Fitting a Helical Minibinder to an AbiEi Antitoxin

A protein surface that mixes nonpolar and charged groups poses a double problem: a binder must cover the nonpolar side chains without stranding the charges beside them. The site considered here, with prolines, tyrosines and aliphatic residues lying among arginines, lysines and glutamates, was such a surface. It belonged to a transcriptional regulator from the Microgenomates group, an AbiEi antitoxin of a type IV toxin-antitoxin system.

Target sequence: MKNLTYSLNKLPQTVFTTREIALILGETNSDIVKSKINYYVKRGEIFALRRGMYAKDSTFSECEMITKLYTPSYISFETILSKNGVVFQYDSRIHAASYLTREITVGTIKIYYKKIKAEILTNPMGIGYENYFPEATVERAFLDTIYCYGKRQFDNVEPIDFEKCEDMLSIYEEKITKEDIQSYAHNK

Starting binder, a three-helix design of 63 residues: MSLLKELVEILEKLEEKYEKNPDADTKEEIEVIKSLIERIMENEGLSPVVRYWAEQILAQIED

The predicted pose of the binder on its target:
């Protein structure tokens, strides 16, 4: 249990905060936790991403980092739409919804956080955690995009389940209508 | 641990900060924490994502 690298390798997550490491070690003394973390960082056995945030190794999940840097947040918009074949244009930025709009770079990773209203942001419908970070379904990302950026054309709407979109309209407080969704469904 | 109690403490600190310096960013932080508190109070079972967000907010006060 005292070998941090061994303990972290048993877990599926790749990015951890100081508090999460303290819990994994079963250690309540903050100075001891920070001293242990520093020991492993200096040996190159874990990696400091920033103050208080550490990666298990150099192949860490960028989306785990992104959704921990500013929280609450979840991966959405172009990142999810492109991943699901809804938009074809590549954007090198990873897009997340959050409570403030920010554009930042961490190493070579370009991140765009788009502000969305708090009541929408914190509504978990259509947001999963299967990959150990908050991630929108394609339906949630589609609706987030329309809400934040307005109606627009998409390259391929085939992956979108428009019944699921209709079931989520209440998230957006009538800013997106059934008629808006049906116009996209007819182009399927 | 009571996630709700800890979030309320953070909310109180943010409200004090806002009272001293009313800036838009602090106002948005207040609104999102209020929204999380409401979801925790109103939900019978806590969504894994809402729990994750609450825990990450608490983790960010560590440095």
């Amino acid at each position: 249990m005292k070998n941090l690298t061994y303990s972290l390798n048993k877990l599926p997550q790749t990015v951890f905060t100081t508090r999460e490491i303290a819990l994994i070690l079963g250690e309540t003394n903050s100075d001891i936790v920070k001293s242990k973390i520093n020991y492993y960082v200096k040996r190159g056995e874990i990696f400091a991403l920033r103050r208080g945030m550490y990666a298990k190794d150099s192949t860490f999940s960028e989306c785990e980092m992104i959704t921990k840097l500013y929280t609450p947040s979840y991966i959405s918009f172009e990142t999810i739409l492109s991943k699901n074949g809804v938009v074809f244009q590549y954007d090198s930025r990873i897009h997340a919804a959050s409570y403030l709009t920010r554009e930042i770079t961490v190493g070579t990773i370009k991140i765009y956080y788009k502000k969305i209203k708090a009541e929408i942001l914190t509504n978990p419908m259509g947001i999963g955690y299967e990959n150990y970070f908050p991630e929108a379904t394609v339906e949630r990302a589609f609706l987030d995009t329309i809400y934040c950026y307005g109606k627009r054309q998409f390259d391929n709407v085939e992956p979108i389940d428009f019944e699921k979109c209709e079931d989520m309209l209440s998230i957006y407080e009538e800013k997106i209508t059934k008629e808006d969704i049906q116009s996209y469904a007819h182009n399927k | 641990m009571s996630l709700l109690k800890e979030l309320v403490e953070i909310l109180e600190k943010l409200e004090e900060k806002y009272e001293k310096n009313p800036d838009a960013d602090t106002k948005e932080e207040i609104e999102v924490i209020k929204s999380l508190i409401e979801r925790i109070m109103e939900n019978e079972g806590l969504s894994p994502v809402v729990r994750y967000w609450a825990e990450q907010i608490l983790a960010q006060i560590e440095d």

Every structure and outcome below was computed, and none was confirmed by experiment. Each trial made substitutions in the incumbent, the best binder so far, and was judged against it.

Trial 1 made Q56D + Q60D in the binder's third helix. Gln56 had hydrogen bonded to target Glu20 and rested against Lys68 and Thr71, while Gln60 had bonded to the backbone of target Lys68 and Leu69. Our model suggested that the pair greatly hindered recognition of the target. The variant could not be placed reliably, so its contacts were unknown. Aspartate is shorter than glutamine, lacks its amide donor and could repel target Glu20, but the loss could not be assigned to either position.

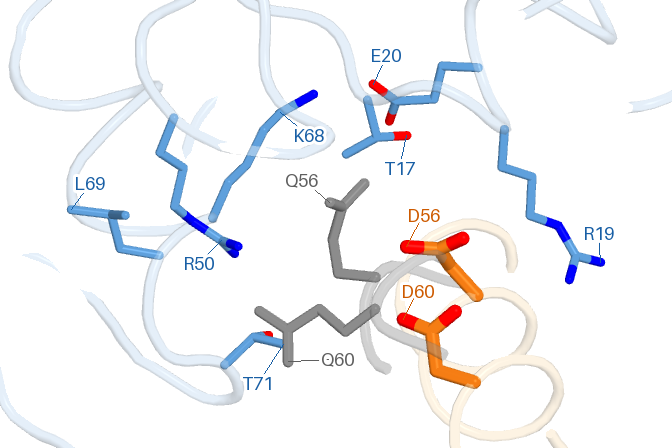
Q56D + Q60D laid onto the earlier design's pose near target Glu20, Lys68, Leu69 and Thr71, with old side chains gray, new ones orange and target residues blue. These views use one predicted model apiece and draw its polar contacts as dashes; the text counts only contacts that most of the models share.

Trial 2 made V32I + V49R. Val32, in the second helix, had touched target Pro72 and Tyr99, and Val49, in the third, had touched target Ile127 and Pro134. In our computational screen, the pair was predicted to weaken binding severely. Ile32 added contacts with target Ala118 and Thr122. Arg49 bonded to the backbone of target Ile127 but left Pro134, and the second helix lost contact with target Leu100. A long, charged side chain probably suited the nonpolar patch poorly, although crowding by Ile32 was also possible.

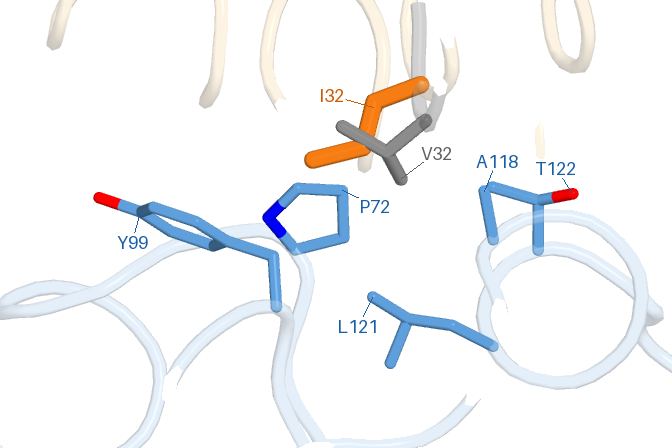
V32I beside target Pro72, Tyr99, Ala118 and Thr122.

Trial 3 made E28Y + L36F in the second helix. Glu28 had formed a salt bridge with target Lys115 and touched Leu100, while Leu36 had lain against target Pro72 and Thr122. Under these substitutions, predicted affinity fell sharply. Tyr28 traded the salt bridge for hydrogen bonds to the backbone of target Ile116 and Ala118, and Phe36 kept the leucine's partners. Binder Glu29 and Val32 both lost target Tyr99, suggesting that the added bulk unseated this helix.

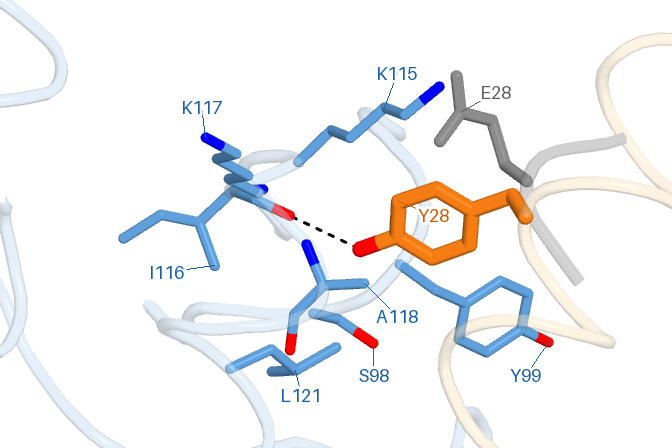
E28Y among target Tyr99, Lys115, Ile116 and Ala118.

Trial 4 made E62T + D63E at the binder's C terminus. Glu62 had leaned on target Arg19, and Asp63 had made a backbone hydrogen bond with target Arg51. Our model suggested that recognition was essentially unaffected. Thr62 only grazed Arg19, while Glu63 bonded to target Thr18 and touched Gly52. Gains and losses may have balanced at this end of the chain. The starting design remained the incumbent.

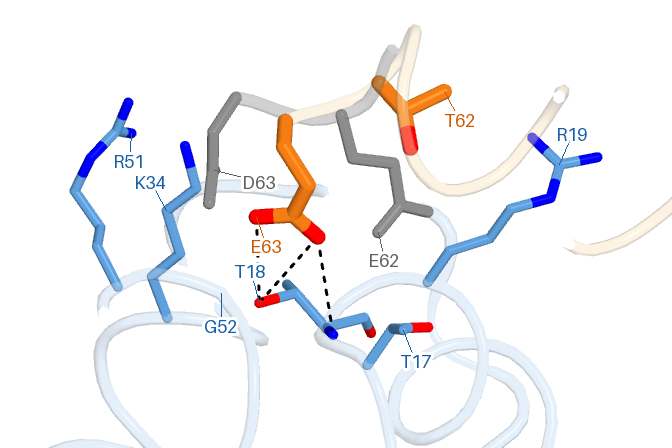
E62T + D63E near target Thr18, Arg19, Arg51 and Gly52.

Trial 5 made Q56W, replacing the glutamine that bonded to target Glu20 beside Lys68 and Thr71. In the screen, this substitution was predicted to weaken binding greatly. No dependable arrangement of the complex emerged. Because the change stood alone, it showed that position 56 was sensitive. Together with trial 1, it suggested a space suited to a slender, neutral hydrogen bond donor, which neither a bulky indole nor a short acid could imitate.

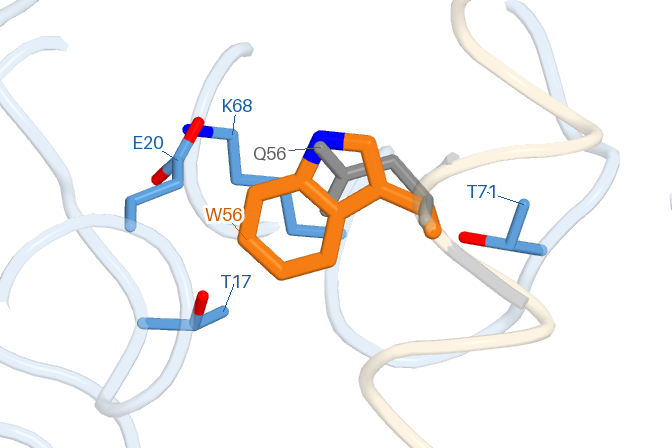
Q56W with target Thr17, Glu20, Lys68 and Thr71.

Trial 6 made V49I + W53M. Val49 had touched target Ile127 and Pro134. Trp53 had spanned target Pro72, Tyr74, Leu121, Thr122, Ile127 and Pro134 while bonding to the backbone of Ser73. Under this pair, computed affinity went down. Ile49 extended its reach to target Pro124 and Tyr129, but Met53 retained only Pro72. The likeliest cause was the loss of the indole, which supplied both a broad nonpolar face and a hydrogen bond donor, though the two changes were not separated.

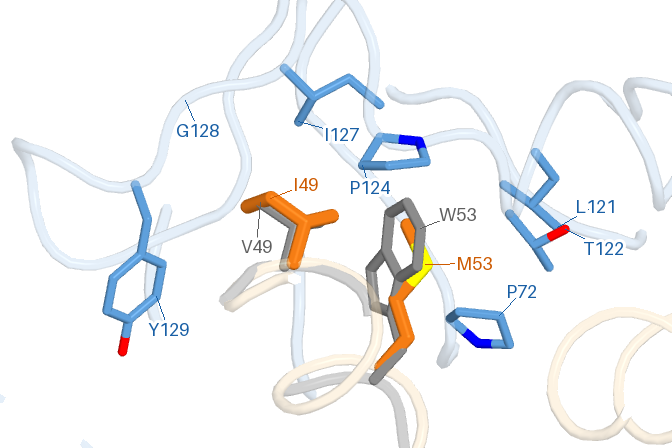
V49I + W53M near target Pro72, Thr122, Pro124, Ile127 and Tyr129.

Trial 7 made L58Y at a third-helix position that had only brushed target Arg19. Our model suggested little effect on recognition. Tyr58 settled against Arg19 and the binder shifted, bringing its Leu4 onto target Thr122 and its Lys5 into a salt bridge with target Glu119. Meanwhile, binder Glu6 lost its salt bridge with Arg19, and the second helix left target Leu100. One set of contacts had apparently been exchanged for another of similar worth, and the substitution was not kept.

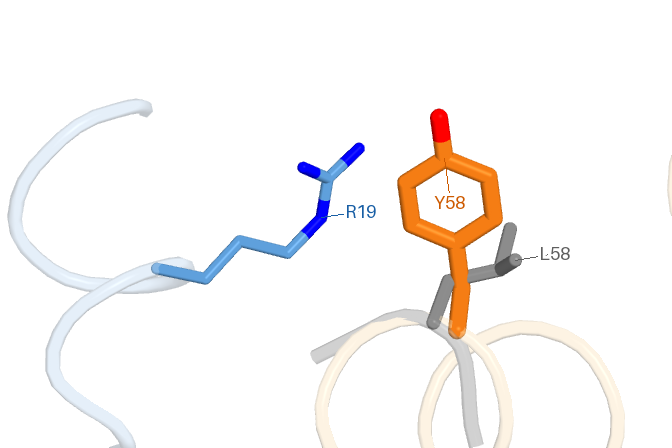
L58Y beside target Arg19.

Trial 8 made K5E in the first helix, where the lysine had no persistent contact with the target. In the screen, this charge reversal was predicted to strengthen binding. Glu5 made no persistent contact either, and binder Asp63 lost its backbone bond to target Arg51, so the contacts did not explain the gain. An acidic residue near a helix's N terminus can stabilize it, but that was only a possibility here. The K5E variant became the incumbent.

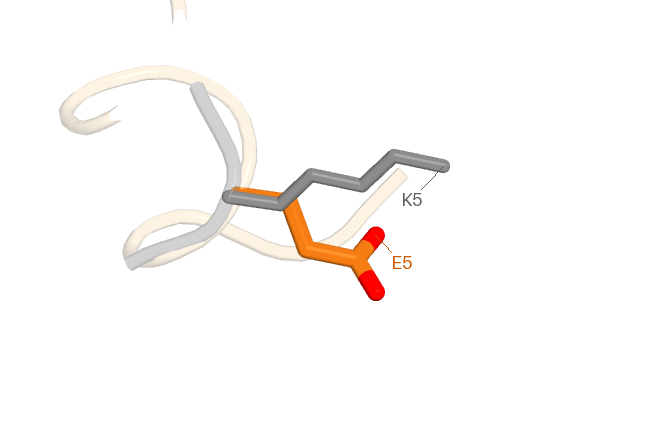
K5E, with no target residue close enough to be drawn.

Trial 9 made E29P + L58I. Glu29 had rested on target Tyr99, and Leu58 had skimmed target Arg19. Under these substitutions, predicted affinity held steady. Pro29 scarcely reached Tyr99, Ile58 had no lasting partner, and the binder's contacts with target Leu100 disappeared, as did the salt bridge from its Glu6. These peripheral contacts seemed to contribute little.

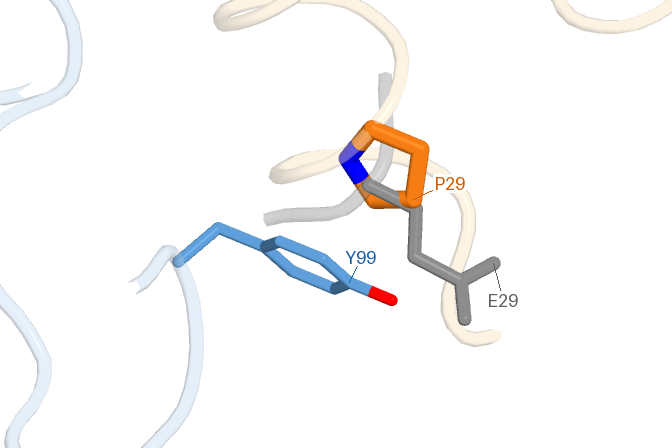
E29P beside target Tyr99.

Trial 10 made V50I + E55Q in the third helix. Val50 had touched target Pro124, whereas Glu55 had no regular partner. Our model suggested that the pair did not appreciably affect recognition. Ile50 still met Pro124, and Gln55 stayed free of the target. Both changes were conservative, and presumably left the interface much as it was.

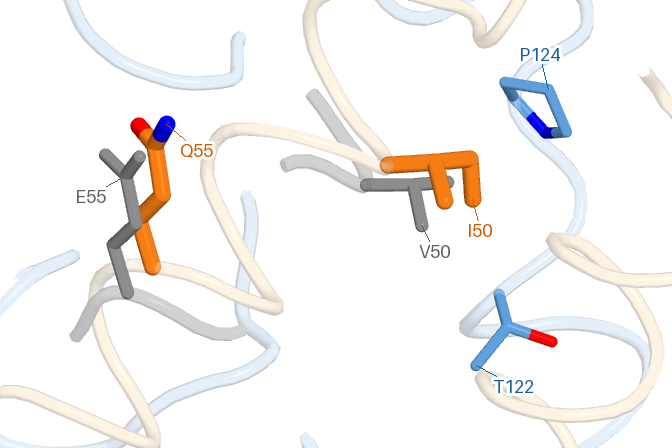
V50I + E55Q, with target Thr122 and Pro124.

Trial 11 made E55F + I57L. Glu55 had been unengaged, and Ile57 had lain against target Pro72. In the screen, the pair was predicted to weaken binding. Phe55 reached target Arg19, Glu20 and Leu23, and Leu57 added Thr71, but the second helix lost contacts with target Tyr99 and Leu100. A ring among charged groups, or the altered branching at position 57, may have disturbed the fit. New contacts were evidently no guarantee of improvement.

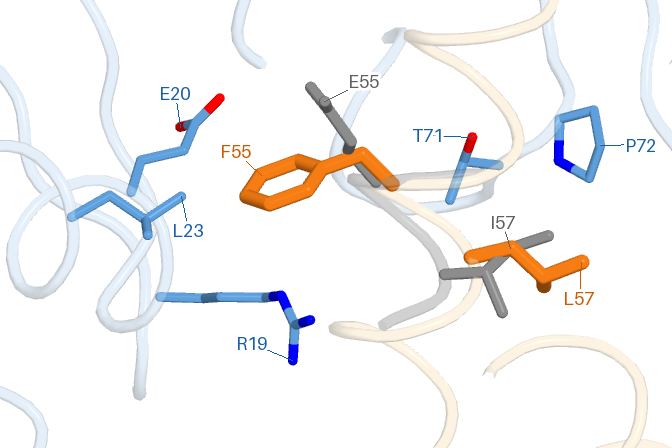
E55F + I57L near target Arg19, Glu20, Leu23, Thr71 and Pro72.

Trial 12 made V50Y + I57H, replacing aliphatic residues that had touched target Pro124 and Pro72, respectively. Under this pair, modelled affinity dropped steeply. Tyr50 still met Pro124. His57 left Pro72, bonding instead to the backbone of target Thr71 and touching Tyr99, and binder Gln60 switched its backbone bond from target Lys68 to Thr71. Either ring may have been too bulky for a space that suited a compact side chain.

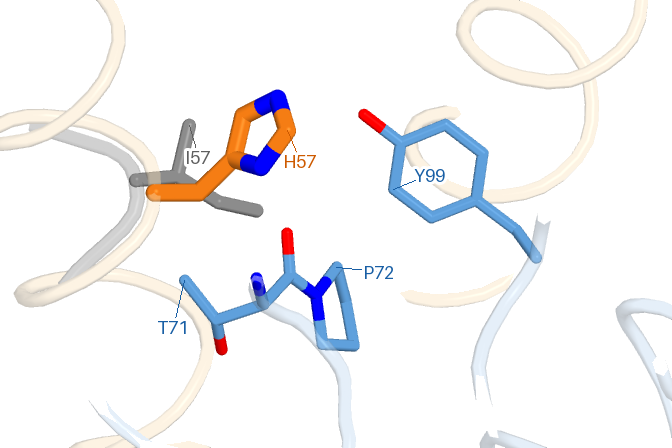
I57H near target Thr71, Pro72 and Tyr99.

Trial 13 made E15Q at a first-helix position that had no sustained contact with the target. Our model suggested that recognition stayed about the same. Gln15 was equally unengaged, so the charge probably mattered little in this arrangement.

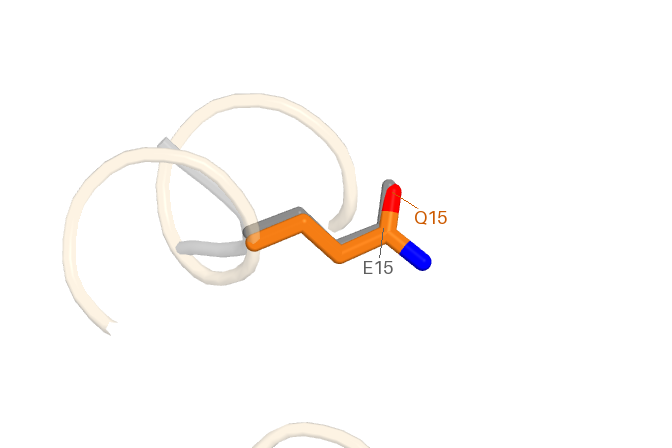
E15Q, with no target residue near enough to be shown.

Trial 14 made Q60N + D63N. Gln60 had bonded to the backbone of target Lys68 and Leu69, and Asp63 had lightly touched target Thr18 and Gly52. In the screen, the pair was predicted to leave binding essentially unchanged. Asn60 kept the bond to Lys68, while Asn63 hovered by target Arg51 and Gly52. A shorter amide apparently sufficed at position 60. The incumbent still carried K5E alone.

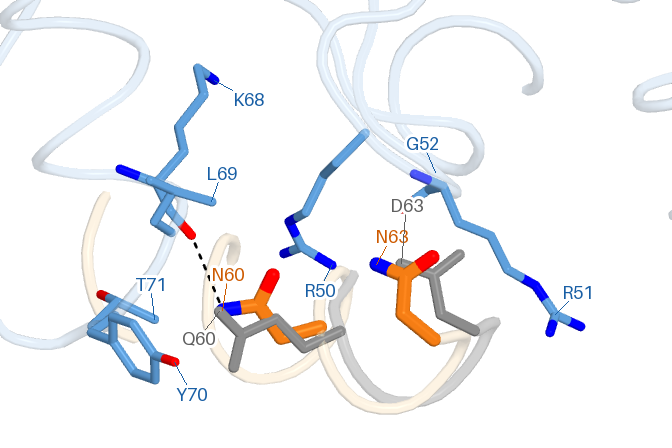
Q60N + D63N near target Arg51, Gly52, Lys68 and Leu69.

Trial 15 made D25W + E62W. Asp25, in a loop, had touched target Leu100, and Glu62 had formed a salt bridge with target Arg19. Under these substitutions, predicted affinity went up. Trp25 had no steady partner, but Trp62 spread across target Thr18, Arg19, Ala22 and Ser30. The binder shifted, bringing its Leu4 onto target Thr122 and its Glu5 near the like charge of target Glu119, while its Glu6 and Glu28 lost their salt bridges. An indole can lie flat against arginine, making Trp62 a plausible source of the gain, but Trp25 could have contributed by encouraging the shift. Both were carried into the new incumbent.

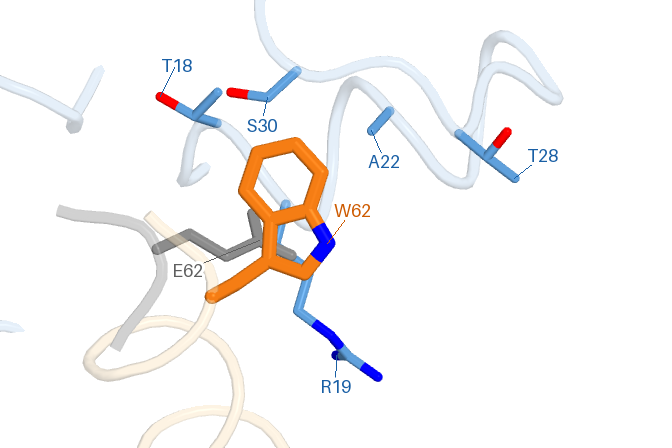
E62W among target Thr18, Arg19, Ala22 and Ser30.

Trial 16 made V50I + D63Q. Val50 had remained on target Pro124, and Asp63 had by then acquired a salt bridge with target Lys34. Our model suggested no real change in recognition. Ile50 kept Pro124, binder Trp53 gained target Tyr74, and Gln63 made only glancing contact with target Ser30. The terminal salt bridge seemed dispensable, consistent with the earlier tolerance at position 63.

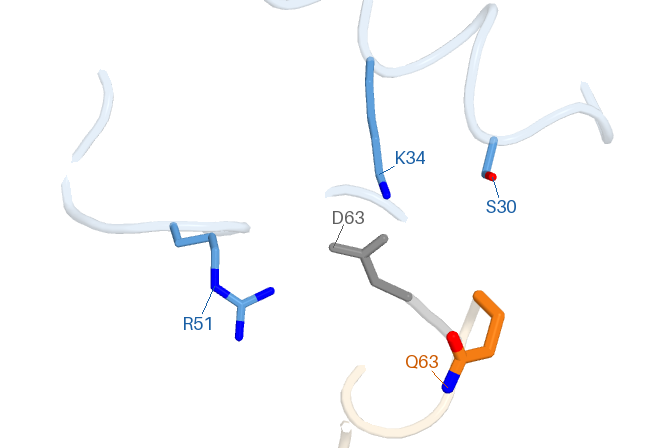
D63Q near target Ser30, Lys34 and Arg51.

Trial 17 made Y52F + I57T. Tyr52 had hydrogen bonded to target Thr67 and nestled against Lys68, Tyr129, Phe133 and Pro134, while Ile57 had touched target Thr71 and Pro72. In the screen, the pair was predicted to leave binding about the same. Phe52 lost the hydrogen bond and Phe133 but kept its other neighbors, and Thr57 only brushed Thr71. The ring at position 52 probably mattered more than its hydroxyl, and position 57 could apparently accept a smaller branched residue in this arrangement.

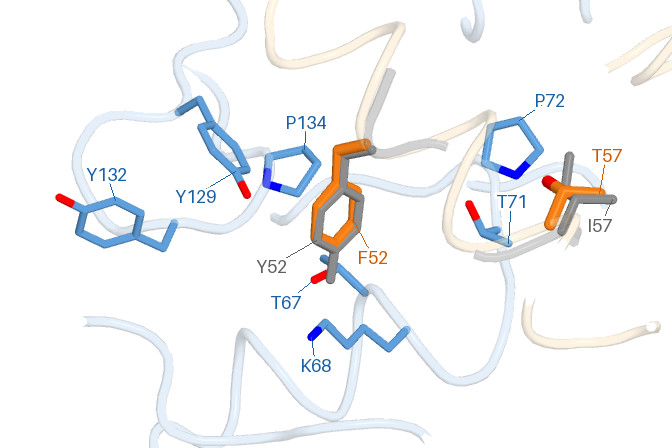
Y52F + I57T near target Thr67, Lys68, Thr71, Pro72, Tyr129 and Pro134.

The best design overall was the incumbent from trial 15, carrying K5E + D25W + E62W, and it was predicted to bind far better than the starting design.

Final sequence: MSLLEELVEILEKLEEKYEKNPDAWTKEEIEVIKSLIERIMENEGLSPVVRYWAEQILAQIWD

In its confidently modelled complex, the third helix still occupied its site, but the first helix had replaced the second at the interface. Binder Val8 lay against target Pro72, Ala118, Leu121 and Thr122, binder Leu11 and Glu12 met target Tyr99, and binder Glu15 formed a salt bridge with target Arg102.

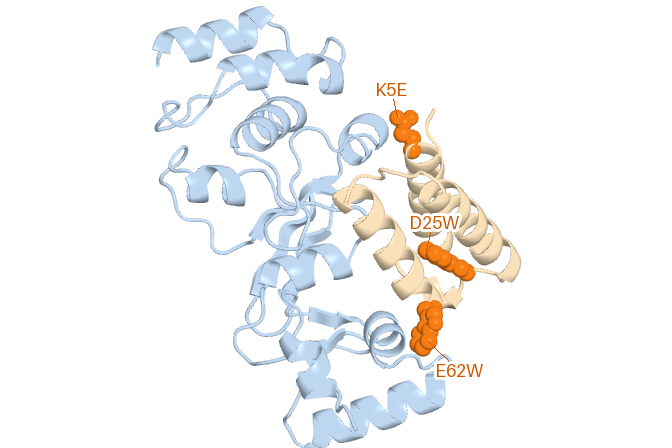
The whole final complex, with the target pale blue, the binder pale orange and the side chains that differ from the start shown as orange spheres.

The predictions favored a binder anchored by its third helix. They favored tryptophan at position 53 between target Pro72, Ile127 and Pro134, an aromatic ring at 52 against target Lys68 and Tyr129, and glutamine at 56 facing target Glu20. Compact side chains suited positions 49, 50 and 57. Tryptophan at 62 over target Arg19 was favored in company with Trp25, as was glutamate at 5 for reasons unexplained, while position 63 accepted varied polar residues. The clearest substitution to avoid was tryptophan at 56. On the less direct evidence of paired changes, the predictions also disfavored acids at 56 and 60, arginine at 49, methionine at 53, and added rings at 28, 36, 50, 55 and 57.